The target was Endonuclease III, with the sequence: MTLFGDLSAADPPLNAARPAQERAALLAWVKDLFHEAYGARDLTPRRGAMHELISTILSQRTTHDDEEAAYQELRTLGDWDDIIAVPTEAVAHAIRRSNYPESKAPRIQDTLRRIRDAPGGYDLDFLRELPVGEALKWLTDLPGVGVKTASLVLLFNYARPVFPVDTHVHRVSTRVGVIPRMGEQAAHRALLALLPPDPPYLYELHINFLAHGRKVCTWTRPKCGQCLLRERCDAYAQYGDRVPSFSEKPAKKESVGTQPRSRSRSTS

The starting design was a 71-residue minibinder: QKISLSDLPDPEDPLDAFEILKKKGFSPQDDVSLKNLLSEYADFDEDGNLTEDVKDVLREKFGEEVNDYFK

In silico complex, binder last:
């Protein structure tokens, strides 16, 4: 029995797995092409760490515009200590542009209390000194803070060597074949394992994944004709210009809007 | 107790979001929309709306009924 011999011939799965060394080389190739096409990115936070942490709670099932409106009205209640002190119903009213304000309001106040009681309070500067894994765990233990937001804060605001995986990173890396189809949390571990512990490198790659995912490798009807990754993209090799809409779960061949390659698809 | 959108499971396939809304009894008049449920996944235009490509794929899957849920 060989590693790849004797397998029954079937259409290969989208994003077929390959050895970790080959996946790391493919990801480095992606990084280099992105650098050439989209340019260098200087490590720069997009928002303060507290803004990121509160906005991640507000963003749940909520559009970007409504999240931002809710954040701005929340901040009219005063500083963070004032927001803790007001009745929870006043917080819920202030964030009403965000979906589910009654459940989010006490979560925000609980998160703020935990941050207030941390070393250094709302500045969060102790995150610079903790081992990276402990810093990540401390952040993910906060109510409503997942590994993506925690990684983003640690990389963007504290220059720590972690890699945030949002939907763009997840989709593009999966379609190209850097990782097999998997859930978002598993994708964080899988991608970080392939990357150097180099915050400027990680930041540039993350920003350029976002740029590529928004403009070219979109969730539906990706623009593979414009895609610089086409030459080594598993999804393009399998589907050509008809790459299906992205799903993070393995799909049966007939269960996703994939372009059929068989004349008998209509017989289901 | 009223079922809220935050209590819905994440769709295994984001295109299934319309079926989730329908199975849980949401209507076009509810405060919840496909835009809100898809906010982490979908492609959005410069105005913050679902792109026509996303809408077309949803129409192919679910028919014209889905148009009432794009708000």
């Amino acid at each position: 029995m060989t590693l790849f011999g004797d397998l029954s011939a079937a259409d290969p799965p989208l994003n077929a797995a390959r050895p970790a060394q080959e996946r790391a080389a493919l990801l480095a190739w992606v990084k280099d092409l992105f650098h050439e096409a989209y340019g260098a990115r200087d490590l720069t936070p997009r928002r303060g760490a507290m803004h990121e942490l509160i906005s991640t709670i507000l963003s749940q099932r909520t559009t970007h515009d409504d999240e931002e409106a809710a954040y701005q009205e929340l901040r009219t209640l005063g500083d963070w200590d004032d927001i803790i002190a007001v009745p929870t119903e006043a917080v819920a009213h202030a964030i009403r542009r965000s979906n589910y304000p009654e459940s989010k309001a006490p979560r925000i106040q609980d998160t703020l209390r935990r941050i207030r009681d941390a070393p250094g309070g709302y500045d969060l500067d102790f995150l610079r000194e903790l081992p990276v894994g402990e810093a990540l765990k401390w952040l993910t233990d906060l109510p409503g803070v997942g590994v993506k937001t925690a990684s983003l804060v640690l990389l963007f605001n504290y220059a720590r060597p972690v890699f945030p995986v949002d939907t763009h990173v997840h989709r593009v890396s999966t379609r190209v074949g850097v990782i097999p189809r998997m859930g978002e949390q598993a994708a964080h571990r899988a991608l970080l394992a392939l990357l150097p512990p180099d915050p400027p490198y990680l930041y540039e790659l993350h920003i350029n994944f976002l740029a590529h995912g928004r403009k070219v490798c979109t969730w539906t009807r990706p623009k593979c004709g414009q895609c610089l990754l086409r030459e080594r993209c598993d999804a393009y090799a399998q589907y050509g210009d008809r790459v299906p809409s992205f799903s993070e779960k393995p799909a049966k061949k007939e269960s996703v809007g994939t372009q059929p390659r068989s004349r008998s698809r209509s017989t289901s | 107790q009223k079922i809220s959108l935050s209590d819905l499971p994440d769709p295994e396939d984001p295109l299934d979001a319309f079926e989730i809304l329908k199975k849980k009894g949401f209507s076009p008049q509810d405060d919840v929309s496909l835009k809100n449920l898809l906010s982490e996944y979908a492609d959005f235009d410069e105005d913050g709306n679902l792109t026509e490509d996303v809408k077309d794929v949803l129409r192919e899957k679910f028919g014209e009924e889905v148009n009432d849920y794009f708000k």

All structures described here were modeled rather than measured, so every effect on binding should be read as a prediction.

The first mutant carried E12D, in a binder loop where Glu12 rested against Lys249 of the target. Relative to the starting design, which served as the initial template, the predicted effect was negative. The mutant could not be placed on the target with confidence. Aspartate keeps the charge of glutamate but is one methylene shorter, so reduced reach may have mattered.

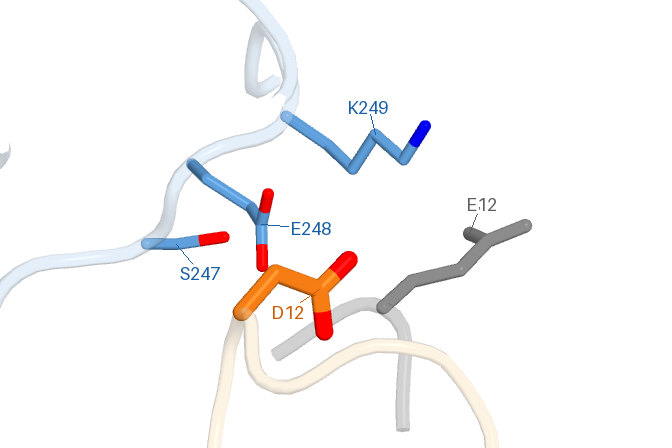
E12D superposed on the template's pose near target Ser247, Glu248 and Lys249, with the old side chain in gray, the new one in orange and target residues in blue. Each close-up shows one of several predicted models, with close polar atoms joined by dashes; the discussion ignores those that don't recur across predictions.

N36Y altered helix 2, where Asn36 only grazed the target's Arg61, Thr62, Thr63 and Asn99. It brought a predicted loss, and no reliable binding arrangement emerged. With four target residues already close by, there was probably too little room for an aromatic ring.

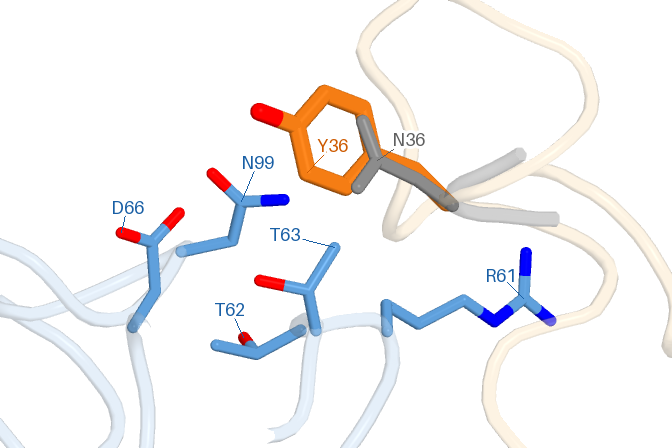
N36Y among target Arg61, Thr62, Thr63 and Asn99.

In helix 1, L15I replaced a leucine that lay against the target's Trp219. The result was a predicted gain, and this mutant became the template. Ile15 kept the tryptophan contact while the binder shifted position. The backbone of binder Ile3 formed a hydrogen bond to target Tyr100, and binder Asp13 reached Trp219. In exchange, binder Ala42 left Trp219, Asp43 lost its hydrogen bond to the backbone of target Thr220, and Glu12 approached the like charge of target Glu248. Since leucine and isoleucine are similarly hydrophobic, the benefit likely came from shape, with the β-branched side chain seating the binder differently.

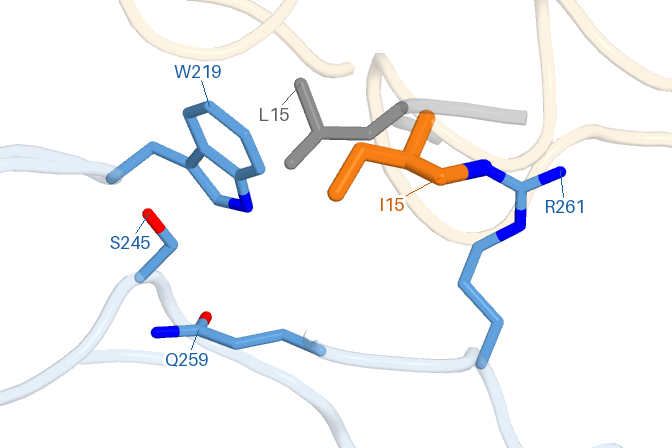
L15I beside target Trp219 and Ser245.

Glu19, also in helix 1, had no persistent contact with the target when it was changed by E19A. The predicted effect was negative. Ala19 made no steady contact either, but the binder moved. Its Asp43 recovered the bond to the backbone of target Thr220, while its Leu5 separated from target Lys104 and its Leu8 from target Arg61 and Tyr100. The cost seemed to lie in this loosening of the N-terminal loop, although the contacts did not reveal how position 19 caused it.

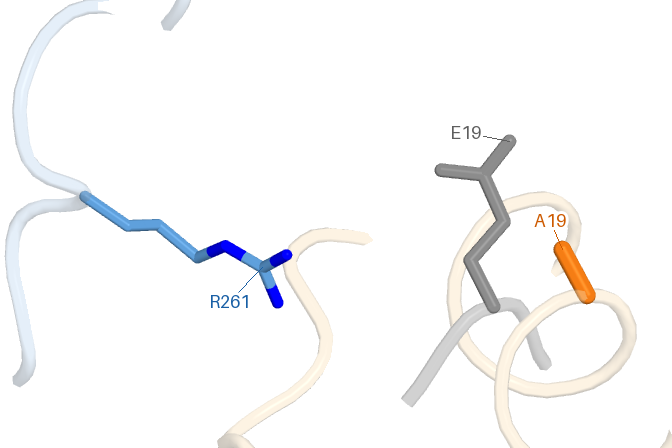
E19A with target Arg261.

E12D was then tested in the Ile15 template, where Glu12 formed a salt bridge with target Lys249 and pressed against the similarly charged Glu248. A predicted loss followed. Asp12 kept the salt bridge and drew clear of Glu248, but binder Leu8 lost its hold on target Tyr100. Relief of the local repulsion apparently did not compensate for weaker packing elsewhere in this loop.

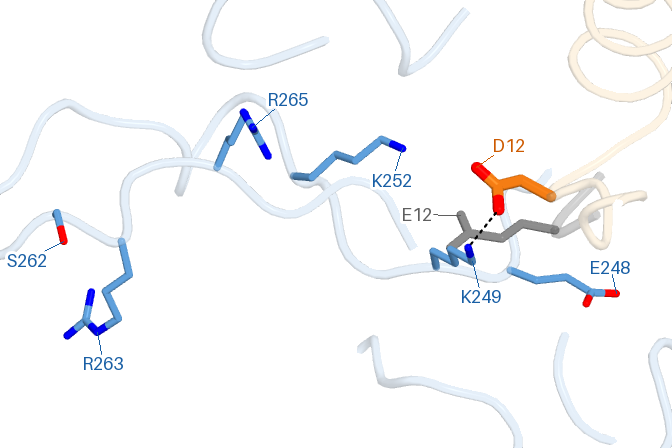
E12D near target Glu248 and Lys249.

The next mutant combined S4D, L5R, E12I and K61S. In the binder's N-terminal loop, Ser4 brushed target Tyr100, Leu5 nestled against target Gln60, Tyr100 and Lys104, and Glu12 paired with target Lys249. The binder's Lys61, in helix 3, had no regular partner. Together the substitutions produced a large predicted loss, leaving the complex poorly defined. Placing arginine beside Lys104 and removing the charge that paired with Lys249 were both plausible liabilities, but their effects could not be separated.

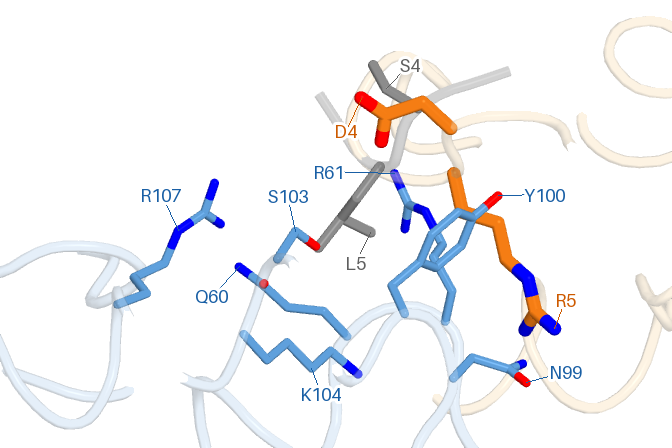
L5R and S4D superposed on the template's pose near target Gln60, Tyr100 and Lys104.

P14L, I15D, N36W and D53W were introduced together. Pro14 and Ile15 of helix 1 both touched target Trp219, Asn36 of helix 2 leaned on target Arg61, and Asp53 of helix 3 formed a salt bridge with target Arg221. The predicted effect was strongly negative, with no dependable model of the complex. Any of several changes could have contributed, including a charge at the hydrophobic contact with Trp219, a large ring at position 36 and the removal of an ion pair.

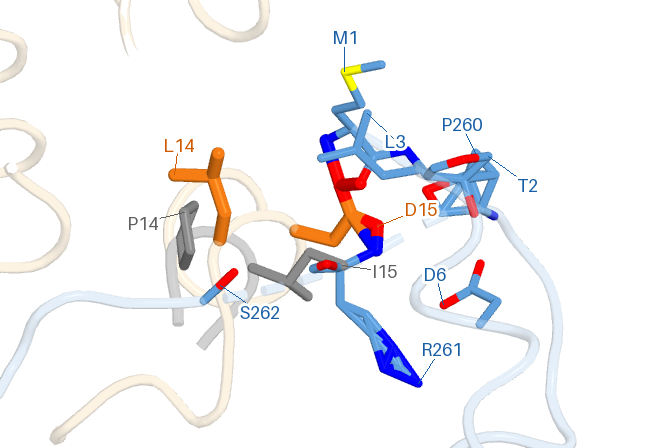
I15D and P14L with target Met1, Leu3, Pro260 and Arg261.

Another mutant carried L8M, D10N, E19I and E40T. In the N-terminal loop, Leu8 contacted target Arg61 and Tyr100 and hydrogen-bonded to Arg61 through its backbone, while Asp10 formed a salt bridge with the same arginine. Glu19 had no stable target contact. Glu40, in helix 2, paired with target Lys148 and made a backbone hydrogen bond to target Thr167. This combination gave a large predicted loss, and the binder's placement became uncertain. Removing three negative charges, two of them in salt bridges, may have been costly, though no single substitution could be blamed.

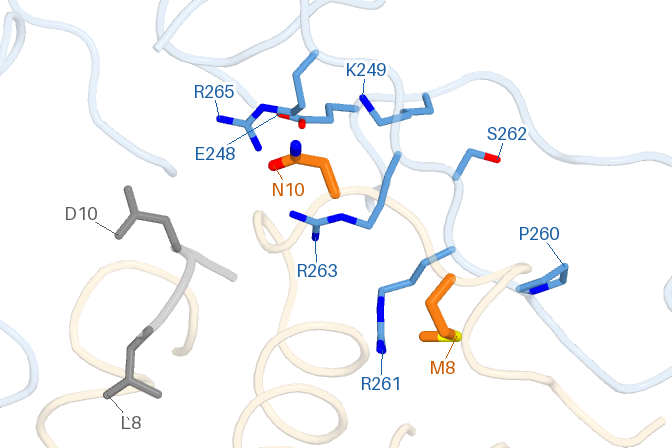
L8M and D10N superposed on the template's pose, with target Glu248, Lys249 and Arg261.

E12Y put an aromatic residue in place of the loop glutamate that sat between the target's Glu248 and Lys249. Its predicted effect was negative. Tyr12 spread across target Glu248, Lys249 and Pro250, but could not form the salt bridge. The binder also shifted, pulling its Leu5 off target Lys104 and its Leu8 off target Arg61 and Tyr100. As with aspartate in this template, a change at position 12 appeared to compromise more valuable packing earlier in the loop.

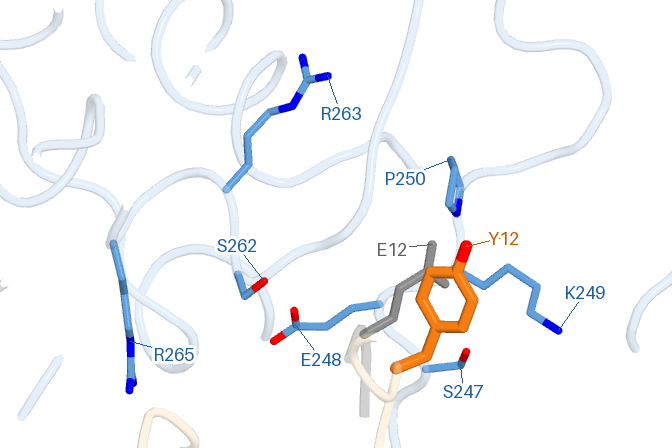
E12Y with target Glu248, Lys249 and Pro250.

Asp31, in the loop before helix 2, made only marginal contact with target Asn99 and was replaced through D31M. A large predicted loss resulted, and no trustworthy pose was found. So slight a contact did not explain the outcome; the aspartate may instead have helped to shape the binder's own loop.

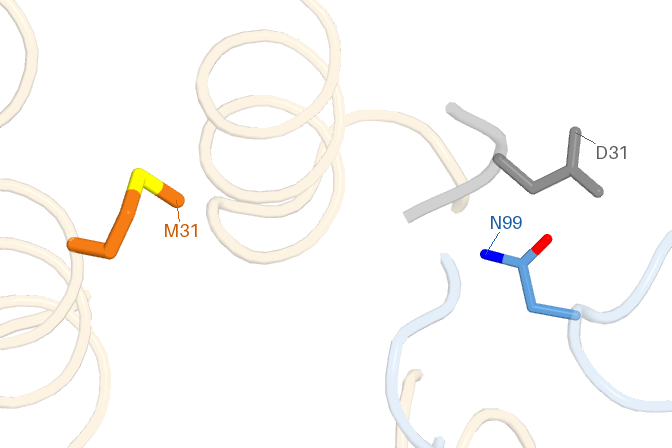
D31M superposed on the template's pose near target Asn99.

With Y41D, a helix 2 tyrosine that rested on target Thr167 became a small acidic residue. The predicted effect was strongly negative, and the binder no longer docked convincingly. Aspartate offers little of the ring's packing surface and is less favorable within a helix, so both the contact and the local fold may have suffered.

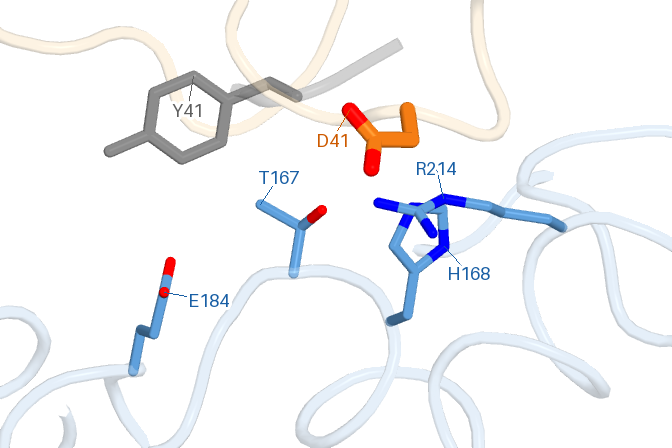
Y41D superposed on the template's pose near target Thr167 and His168.

P9R changed a proline in the N-terminal loop whose backbone hydrogen-bonded to target Arg61. The mutant showed a large predicted loss and had no well-defined bound position. Proline had probably restrained the backbone in a shape suited to that bond, whereas arginine would have added flexibility and a positive charge next to the target's own.

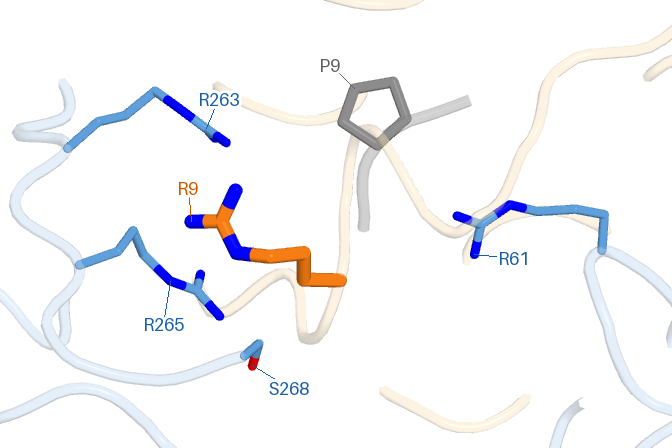
P9R superposed on the template's pose near target Arg61, Arg263 and Arg265.

The substitution E40L acted alone on the helix 2 glutamate that paired with target Lys148 and bonded through its backbone to target Thr167. The predicted loss was large, and the modeled complex was unreliable. Leucine suits a helix and retains the backbone groups, so the missing carboxylate was the likelier cause. That reading also fitted the earlier mutant containing E40T.

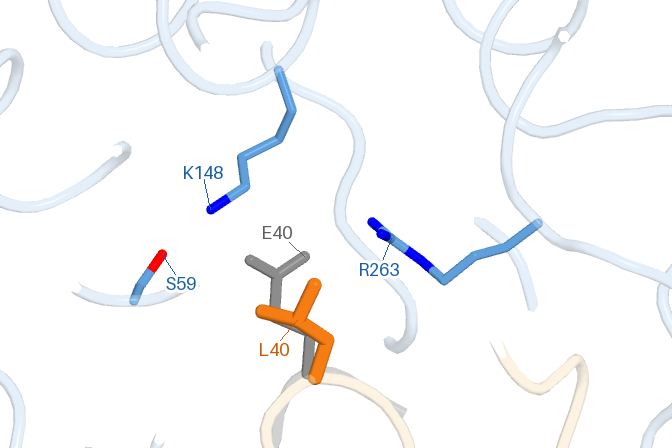
E40L with target Ser59 and Lys148.

P11W, E12D, N36S and D56M made up the following mutant. In the N-terminal loop, Pro11 scarcely reached target Arg61, and Glu12 lay against target Glu248 while pairing with Lys249. Asn36 of helix 2 touched target Arg61, and Asp56 of helix 3 formed a salt bridge with target Arg221. The predicted effect was positive, and all four substitutions passed into the template.

Trp11 now lay against Arg61, an arrangement that can provide a cation–π interaction. Ser36 made a backbone-to-backbone hydrogen bond with target Thr62 and another hydrogen bond with target Asn99, suggesting that a small side chain permitted a closer approach than tyrosine or tryptophan could. Asp12 and Met56 still touched Lys249 and Arg221, respectively, but without salt bridges, and Asp12 remained near Glu248. Elsewhere, binder Val32 moved from target Tyr100 to Asn99, and binder Asp43 regained its bond to the backbone of Thr220. Binder Leu5 left target Gln60, and binder Asp10 lost its salt bridge to Arg61. No substitution could be credited individually. E12D, which had twice given a predicted loss alone, may have been offset by the others or better suited to this background.

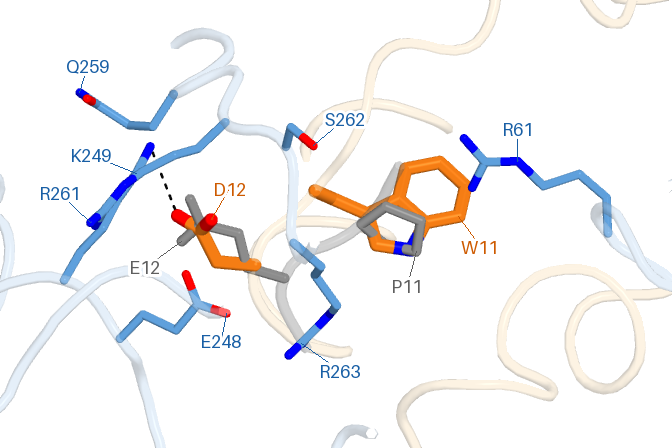
E12D and P11W with target Arg61, Glu248 and Lys249.

In this template, P14M replaced the helix 1 proline that sat against target Trp219. The outcome was a large predicted loss, with no credible binding mode. Methionine is hydrophobic, so nonpolar character alone seemed insufficient. Proline's compact ring can stack on tryptophan and suits the start of a helix, properties also absent from the leucine tried earlier at this position.

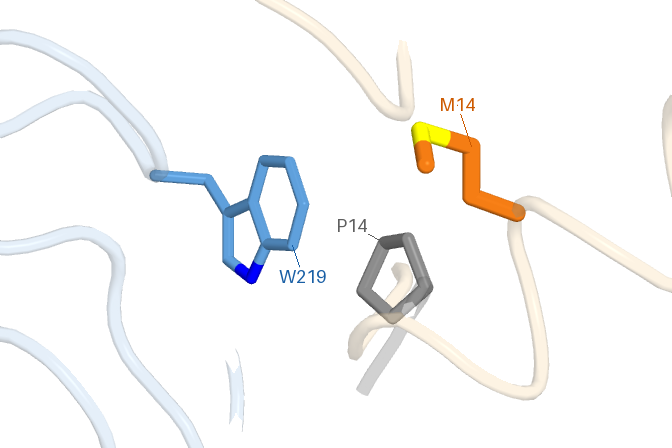
P14M beside target Trp219.

W11D exchanged the loop tryptophan lying on target Arg61 for aspartate. The predicted effect was strongly negative, and the binder could not be positioned reliably. Although aspartate could in principle pair with arginine, it removed the ring contact and created a run of four aspartates from positions 10 to 13. Earlier templates had tolerated proline here, so the added charge may have mattered as much as the lost ring.

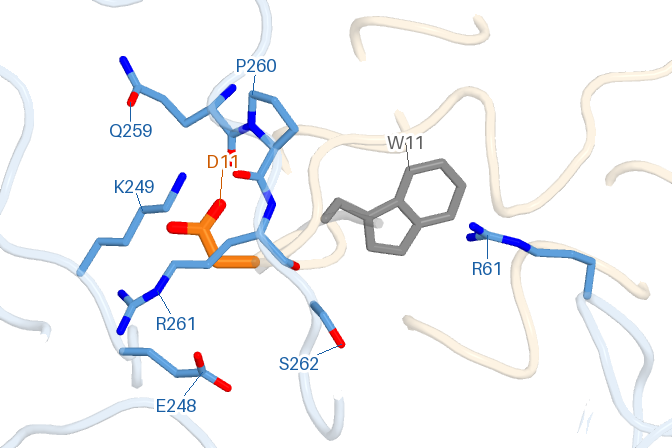
W11D superposed on the template's pose near target Arg61, Glu248 and Lys249.

A further mutant combined L8Q, E19S, D43N and D53E. Loop residue Leu8 contacted target Arg61 and Tyr100, whereas Glu19 had no lasting target contact. Asp43, in the loop after helix 2, lay against target Thr218 and Trp219 and hydrogen-bonded to the backbone of Trp219 and Thr220. Asp53 of helix 3 touched target Arg221. The set incurred a large predicted loss and yielded no convincing complex. A polar residue at position 8 may have weakened hydrophobic packing, and neutral asparagine may have accepted the backbone hydrogen bonds less well, but neither was tested alone.

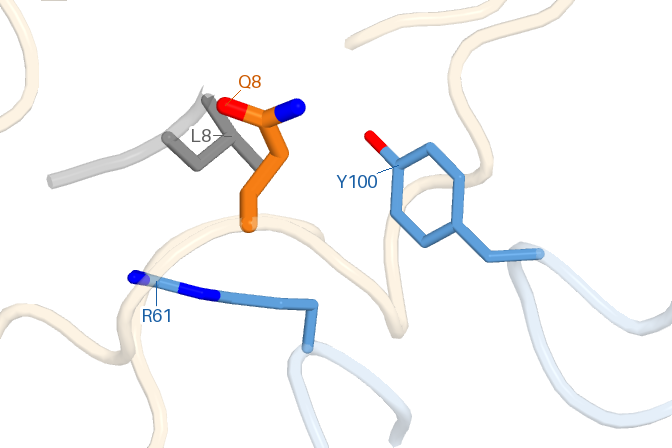
L8Q superposed on the template's pose near target Arg61 and Tyr100.

V57T modified a helix 3 valine that rested on target Trp219 and Thr220. It produced a predicted gain and was retained. Thr57 preserved both contacts and added a hydrogen bond to Thr220, while binder Tyr41 gained packing against target Thr167. Threonine has nearly the shape of valine, so it probably supplied a hydroxyl to a polar neighbor without disturbing the fit.

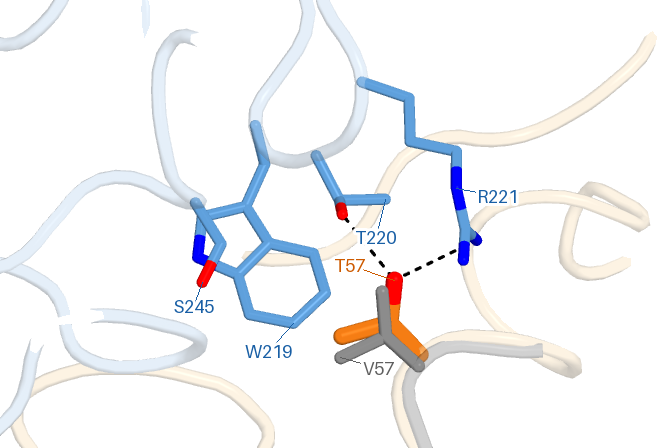
V57T with target Trp219, Thr220 and Arg221.

This mutant was the best design overall. It carried P11W, E12D, L15I, N36S, D56M and V57T, had a confidently modeled interface, and represented a large predicted gain over the starting design.

Its sequence was: QKISLSDLPDWDDPIDAFEILKKKGFSPQDDVSLKSLLSEYADFDEDGNLTEDVKMTLREKFGEEVNDYFK

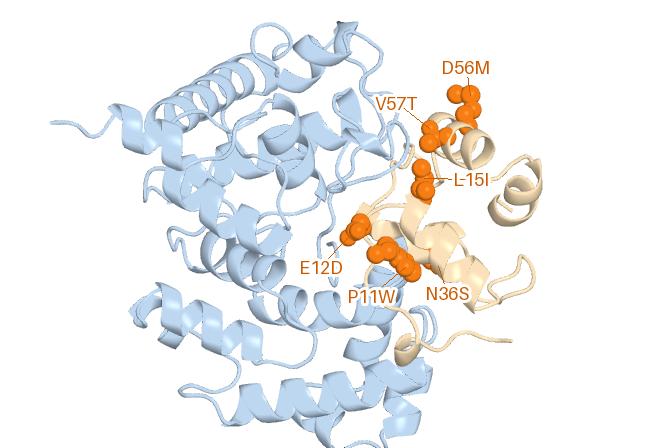
The complete final complex, with the target in pale blue, the binder in pale orange and side chains that differ from the start as orange spheres.

Taken together, the predictions favored a binder that gripped two loop regions of the target. Around the target's Arg61 and Tyr100, they favored hydrophobic side chains at binder positions 5, 8, 32 and 37, a proline at 9, and backbone hydrogen bonds from positions 3 and 9. Tryptophan at 11 and a small polar residue at 36, next to target Thr62 and Asn99, also fitted this region, although their benefit was seen only in combination with other substitutions. Around the target's Trp219 and Thr220, the preferred arrangement used Pro14, Ile15 and Val54 for packing, Asp43 for bonds to the target backbone, and Thr57 for both packing and a hydrogen bond. Binder Asp53, Met56 and Glu60 surrounded target Arg221, with Glu60 supplying the salt bridge. Helix 2 added contacts at target Thr167, where an acidic residue at 40 and an aromatic one at 41 were favored.

The predictions disfavored bulky rings at binder position 36, aspartate at 11 or 41, arginine in place of Pro9, methionine in place of Pro14, and removal of the acids at 19, 31 or 40, even though the first two made little or no target contact. They also weighed against changes that drew Leu5 and Leu8 away from the target. Both single substitutions with a predicted gain kept the size of the original side chain and preserved its packing against Trp219.